# Editing a nanobody against antibiotic biosynthesis monooxygenase

The target is antibiotic biosynthesis monooxygenase, possibly one domain of it: MIKVLIERVIAEGLEVPYEAAARNILQRAIQSPGYLFGESFIDMQRPNYRFVIVTWQNYHSWERWEQSPERRECLDAFAPLLLEEEKITLLEPL

The starting nanobody, numbered sequentially rather than by an antibody scheme: QVQLVESGGGLVQAGGSLRLSCTASGYTSNISSMAWYRQAPGKERELVAAITSSGIIIYADSVKGRFTISRDNTKNTVSLQMDSLKPEDTAVYYCNAFVWSSNGYGYRIFWGQGTQVTVSS

The two are predicted to dock like this:
Amino acid sequence: MIKVLIERVIAEGLEVPYEAAARNILQRAIQSPGYLFGESFIDMQRPNYRFVIVTWQNYHSWERWEQSPERRECLDAFAPLLLEEEKITLLEPL
Amino acid sequence: QVQLVESGGGLVQAGGSLRLSCTASGYTSNISSMAWYRQAPGKERELVAAITSSGIIIYADSVKGRFTISRDNTKNTVSLQMDSLKPEDTAVYYCNAFVWSSNGYGYRIFWGQGTQVTVSS
Repeated sequence: MIKVLIERVIAEGLEVPYEAAARNILQRAIQSPGYLFGESFIDMQRPNYRFVIVTWQNYHSWERWEQSPERRECLDAFAPLLLEEEKITLLEPL
Repeated sequence: QVQLVESGGGLVQAGGSLRLSCTASGYTSNISSMAWYRQAPGKERELVAAITSSGIIIYADSVKGRFTISRDNTKNTVSLQMDSLKPEDTAVYYCNAFVWSSNGYGYRIFWGQGTQVTVSS
């Protein structure tokens, strides 16, 4: 089991379209083998800073999703909303 | 590996028009979306308009009906026609491109150096 921390910086004023796009990518990820759980967070002081923590069965399951045409299609939908590249951090239990 | 060059900025009177152009060069085969952002002094950079590789278009509410984004994929050029310009449109306008890596995963976001648009009253 691994956790993937995804940090996104969204263009100011685009929170509604971002949230719609973020729901879509989550719905597609749920269908992927090895998906376990996901949570979304917002920085309490900076609403355009968004965080997602996703739990995957193992690194291979995450890697398959990361490289999938499905994820790529979802990212096309919110690429114009991003001010910088997503920061992705892979975590394993202590 | 992708360079973006903006042109077409300048000084214009309120109610006037400008056309911005941005041309991508280098490794351009994997460009997904292209966009125009702007940043006024003391403000955060904001999206103005974007066009995806599938042709979906997004406008900021403040420019909708006045600005038109278009894209020429054969020239890797994105343009912004700006009509009915207002003093509030004064900013540095930046072109941006979302580019997939050649191996089908990963991406980069590239920015131009910006072009100044000044709208006088």

All structures and binding outcomes here are computed predictions, not experimental measurements.

1. F98E/I109R scores far below the starting design, our first template. In the template, these CDR3 residues rest against the target: F98 on A79, and I109 on E84 and E85, with a backbone hydrogen bond to E85. The candidate cannot be placed reliably, perhaps because charges replace two nonpolar contacts.

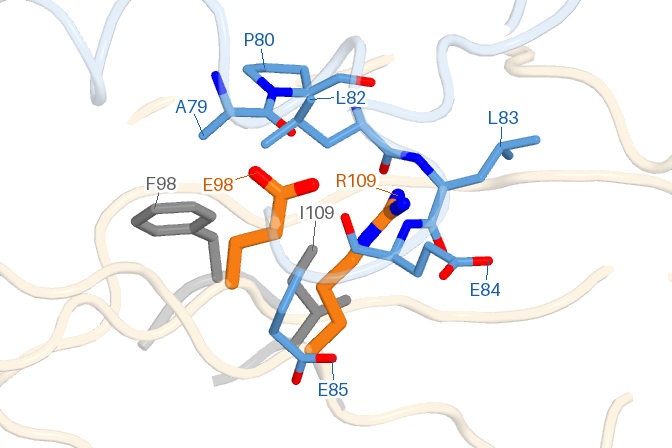
F98E/I109R laid onto the template's pose near target A79, E84 and E85, with old side chains gray, new ones orange and target residues blue. Here and below, any dashes link polar atoms that lie close in one sampled model; the discussion ignores those that don't recur across predictions.

2. Y105S/Y107Q is a poorer predicted binder than the template. Binder Y105 lay against target Q67, while Y107 contacted L75, E85 and E86 and hydrogen-bonded to E86. The smaller replacements only graze E66 and E85, suggesting that CDR3 loses useful aromatic surface.

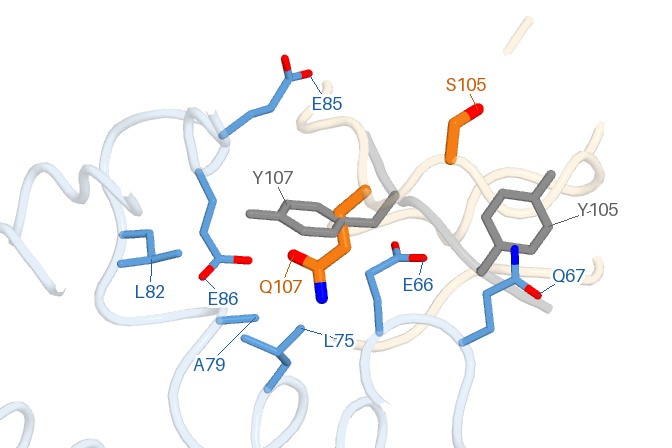
Y105S/Y107Q with target E66, Q67, L75, E85 and E86.

3. I56T/R108T scores above the template and takes its place. Binder position 56, in CDR2, makes no lasting contact either way, and 108 merely brushes target E85 before and after. Binder Y107 even loses its contact with target L75, so the contacts do not explain the gain.

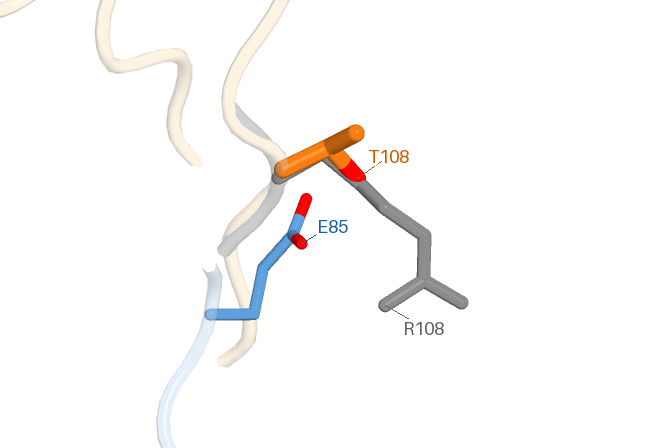
R108T beside target E85.

4. With S53A/I109P, the candidate scores far below the template. In CDR2, alanine lacks the hydroxyl with which S53 could hydrogen-bond to target D76. Proline still sits against target E84 and E85, but has no backbone NH to donate, and the bond to E85 disappears. Either loss could matter.

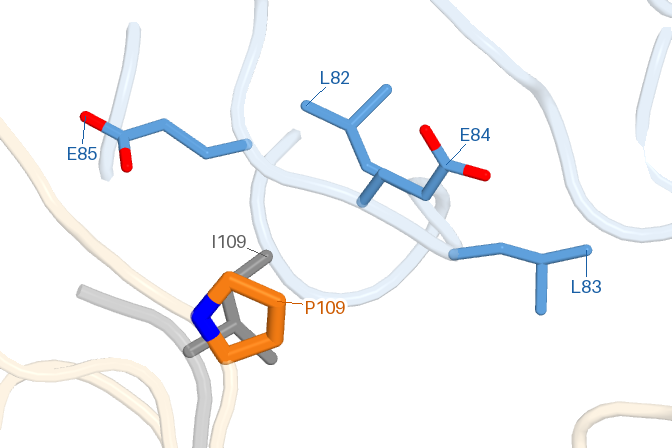
I109P with target L82, L83, E84 and E85.

5. S32R/F98Y gives a much poorer predicted binder. In CDR1, S32 trades its hydrogen bond to target D76 for a salt bridge, and Y98 reaches target L75 as well as A79. Binder Y107, however, loses a hydrogen bond to E86. Larger side chains may displace the binder more than their new contacts repay.

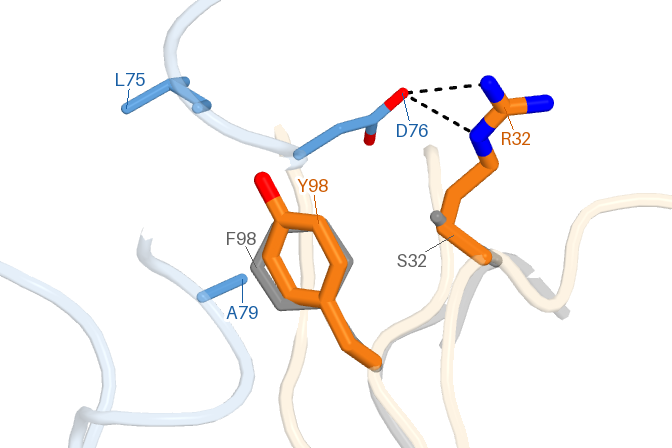
S32R/F98Y with target L75, D76 and A79.

6. I58S/Y105H also scores far below the template. Histidine keeps the contact and hydrogen bond that Y105 makes with target Q67. The visible loss is in CDR2, where serine no longer meets target P80. A proline ring plausibly suits a nonpolar partner like I58, though neither edit is tested alone.

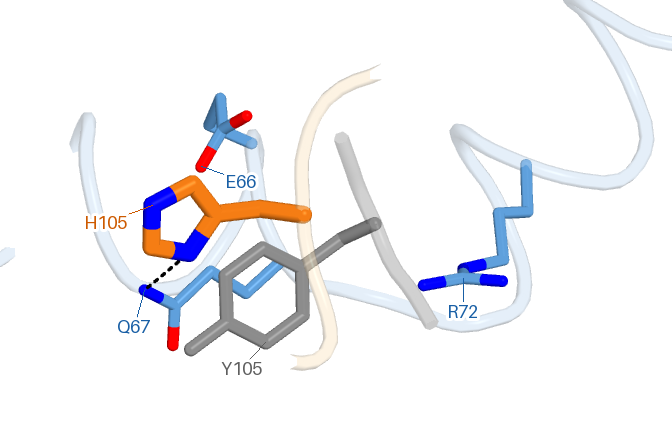
Y105H with target E66, Q67 and R72.

7. W100D/Y105Q is a far poorer predicted binder, and its position on the target is uncertain. In the template, W100 spreads its indole over target R72 and L75, and Y105 engages Q67. Both rings are gone, and the new aspartate may also be repelled by nearby target D76.

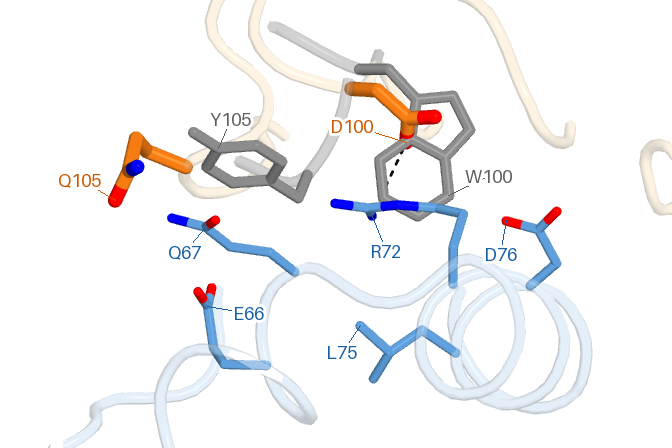
W100D/Y105Q with target Q67, R72, L75 and D76.

8. S53T/I109P lands far below the template in score, with no dependable binding geometry. Threonine retains a hydroxyl that could in principle reach target D76, yet this does not rescue the design. The edit shared with candidate 4 is I109P, which casts suspicion on losing the backbone bond to target E85.

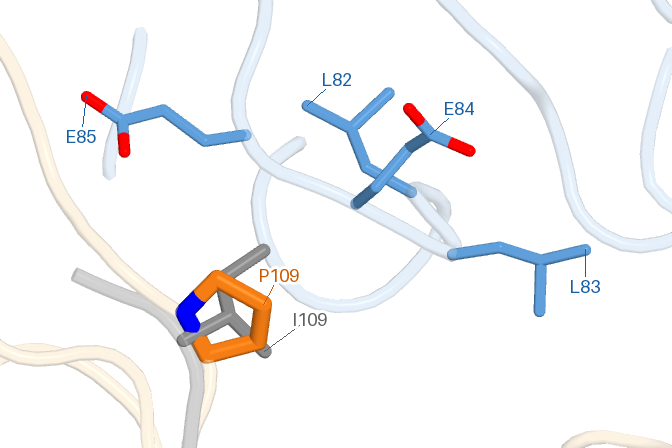
I109P near target L82, L83, E84 and E85.

9. For S32K/F98L, the prediction is a much poorer binder that finds no reliable placement. Lysine would complement the charge of target D76, but it is much longer than the serine bonded there. Leucine also removes the ring against target A79, so the cause is unresolved.

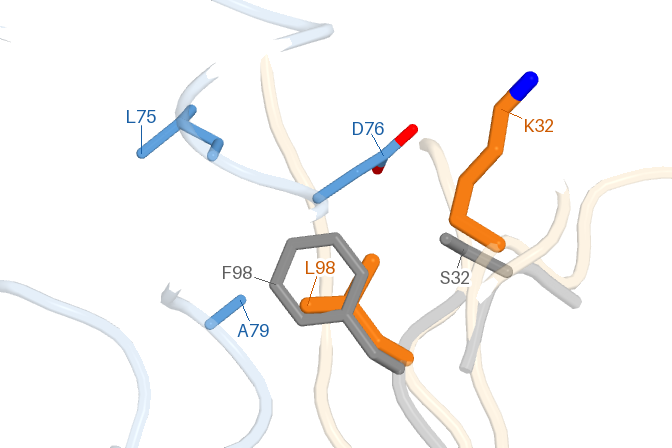
S32K/F98L with target L75, D76 and A79.

10. F98L/G104P scores below the template. L98 still meets target A79, whereas P104 loses the backbone hydrogen bond that glycine made to target R72. Proline may restrict this stretch of CDR3. Binder I58 also leaves target P80, despite new CDR2 contacts with D76.

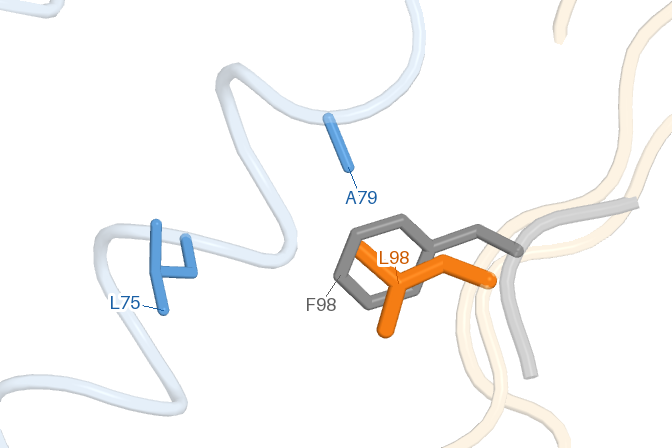
F98L with target L75 and A79.

11. F98W/Y107P scores about level with the template, which is retained. W98 hydrogen-bonds to the backbone of target A79 and extends to L82, E84 and E85. P107 gives up the tyrosine's bonds to target E86 and only skims L75 and E85. The gains and losses may cancel.

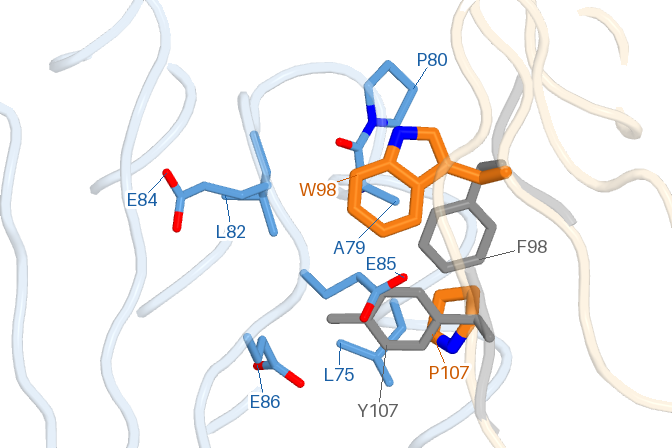
F98W/Y107P with target L75, A79, L82, E84, E85 and E86.

12. S53K/Y107L is a better predicted binder and becomes the template. K53 lies against target D76 instead of hydrogen-bonding to it, bringing positive charge toward an acidic residue. L107 loses the bonds to target E86 and makes only light contacts. Meanwhile binder F98 gains target L82, and W100 hydrogen-bonds to D76. A better fit around D76 may account for the improvement.

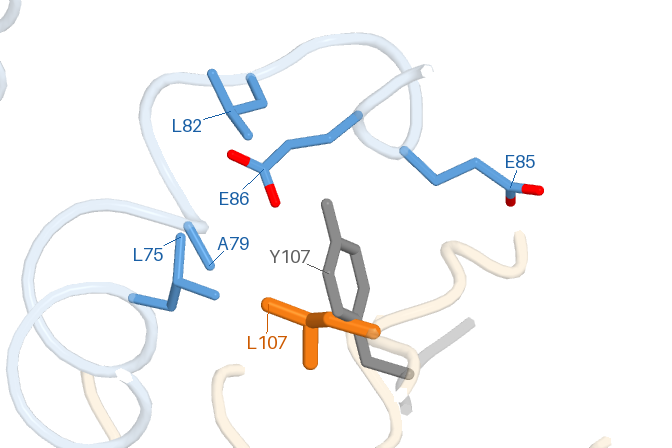
Y107L with target L75, A79, L82, E85 and E86.

13. F98L/W100Y scores far below the new template and cannot be docked with confidence. F98 had contacted target A79, L82 and E84, while W100 covered R72, L75 and D76 and bonded to D76. Shrinking both probably leaves too little surface against the target helix, even with a ring kept at 100.

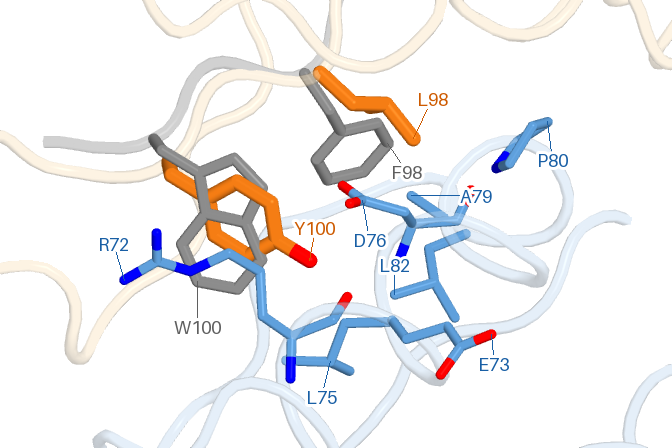
F98L/W100Y laid onto the template's pose near target R72, L75, D76, A79 and L82.

14. S32Y/F98Y makes a far poorer predicted binder. Y32 leans on target R72 and D76, and Y98 hydrogen-bonds to the backbone of P80 and L82. However, the bonds from binder S32 and W100 to target D76 both vanish. As in candidate 5, a bulky residue at 32 may disturb the fit.

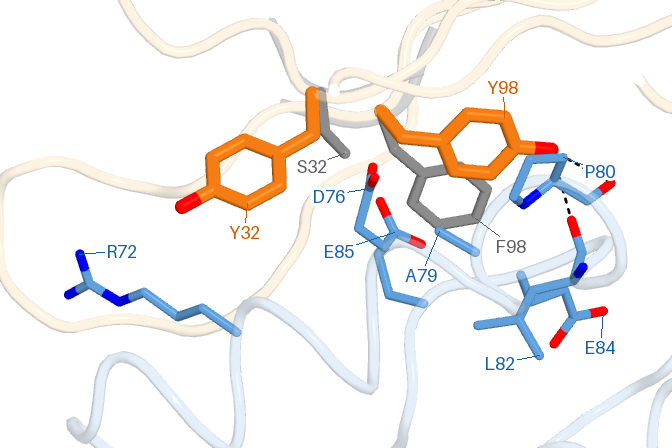
S32Y/F98Y with target R72, D76, A79, P80 and L82.

15. The score for I58V/Y105D is far below the template's. Valine loses the already faint contact of I58 with target P80. Aspartate gives up the tyrosine's contact and bond with target Q67, and sits near E66, where like charges may repel. Framework E44 and W111 also lose target E12 and L83, respectively.

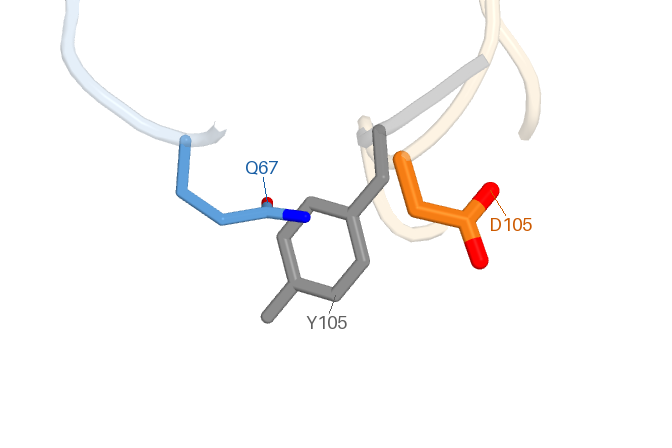
Y105D beside target Q67.

16. G106T/L107Y scores above the template and replaces it. The restored tyrosine rests on target E85 and hydrogen-bonds to E86, including its backbone. Binder Y105 gains contact with target E66 and a backbone bond to R71. T106 makes no lasting contact, though it may help shape the loop. This recovery suggests that candidate 12 owed more to K53 than to L107.

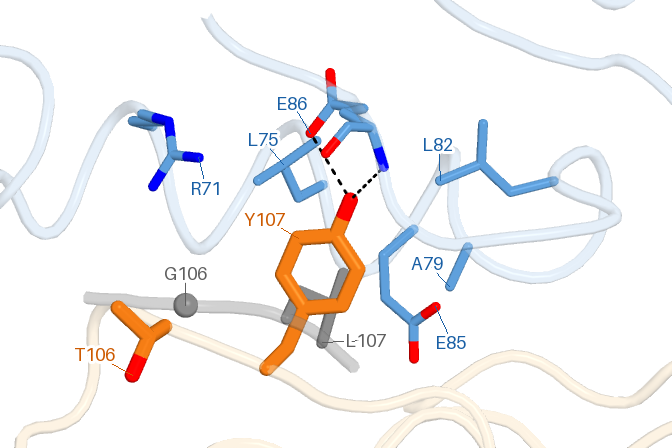
G106T/L107Y with target R71, L75, E85 and E86.

17. S102P/T108R is about as good a predicted binder as the template, which stays. Binder position 102 remains clear of the target, and R108 turns a glancing contact with target E85 into a salt bridge. That pairing may add little, or the proline may offset it.

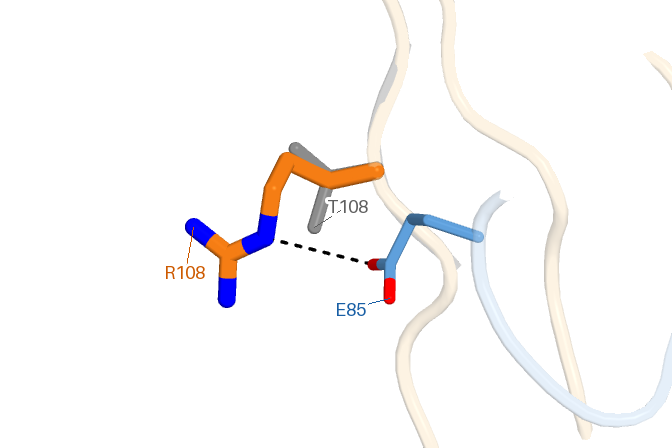
T108R beside target E85.

18. S32Y/Y105R scores far below the template. Y32 contacts target D76 and A79 but loses the serine's hydrogen bond. R105 engages target Q67, yet gives up the contact with E66 and the backbone bond to R71. Binder S33 and T52 also lose target P80, suggesting a wider shift in fit.

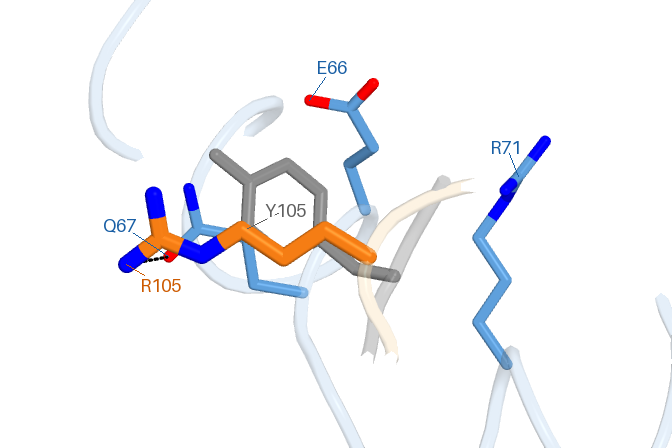
Y105R with target E66, Q67 and R71.

The best design is candidate 16, a far better predicted binder than the start. It carries S53K/I56T/G106T/R108T, with Y107 restored.

Its sequence: QVQLVESGGGLVQAGGSLRLSCTASGYTSNISSMAWYRQAPGKERELVAAITKSGTIIYADSVKGRFTISRDNTKNTVSLQMDSLKPEDTAVYYCNAFVWSSNGYTYTIFWGQGTQVTVSS

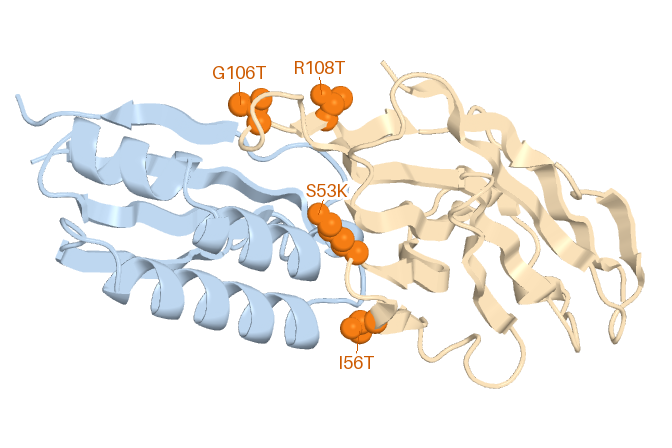
The final complex, with the target pale blue, the binder pale orange and side chains that differ from the start as orange spheres.

The predictions favor an aromatic CDR3 laid across this acidic site: binder F98 on target A79, W100 over R72, L75 and D76, Y105 against E66 and Q67, and Y107 bonded to E86. Position 107 tolerates some change, and tryptophan may serve at 98. Binder G104 and I109 supply backbone bonds to target R72 and E85, which argues against proline at either.

Around target D76, they favor a small serine at binder 32 and accept lysine at 53, despite its closeness to target R72. Target P80 is cradled by binder S33, A50, T52 and I58, and framework Y37, L47 and W111 cover target A11, L14 and L83.

The predictions disfavor bulk at binder 32, acidic residues in place of the CDR3 aromatics, and smaller side chains at 58, 100 or 105. Every candidate pairs two edits, so these preferences remain inferences, and an extra salt bridge or hydrogen bond is no guarantee of a better predicted binder.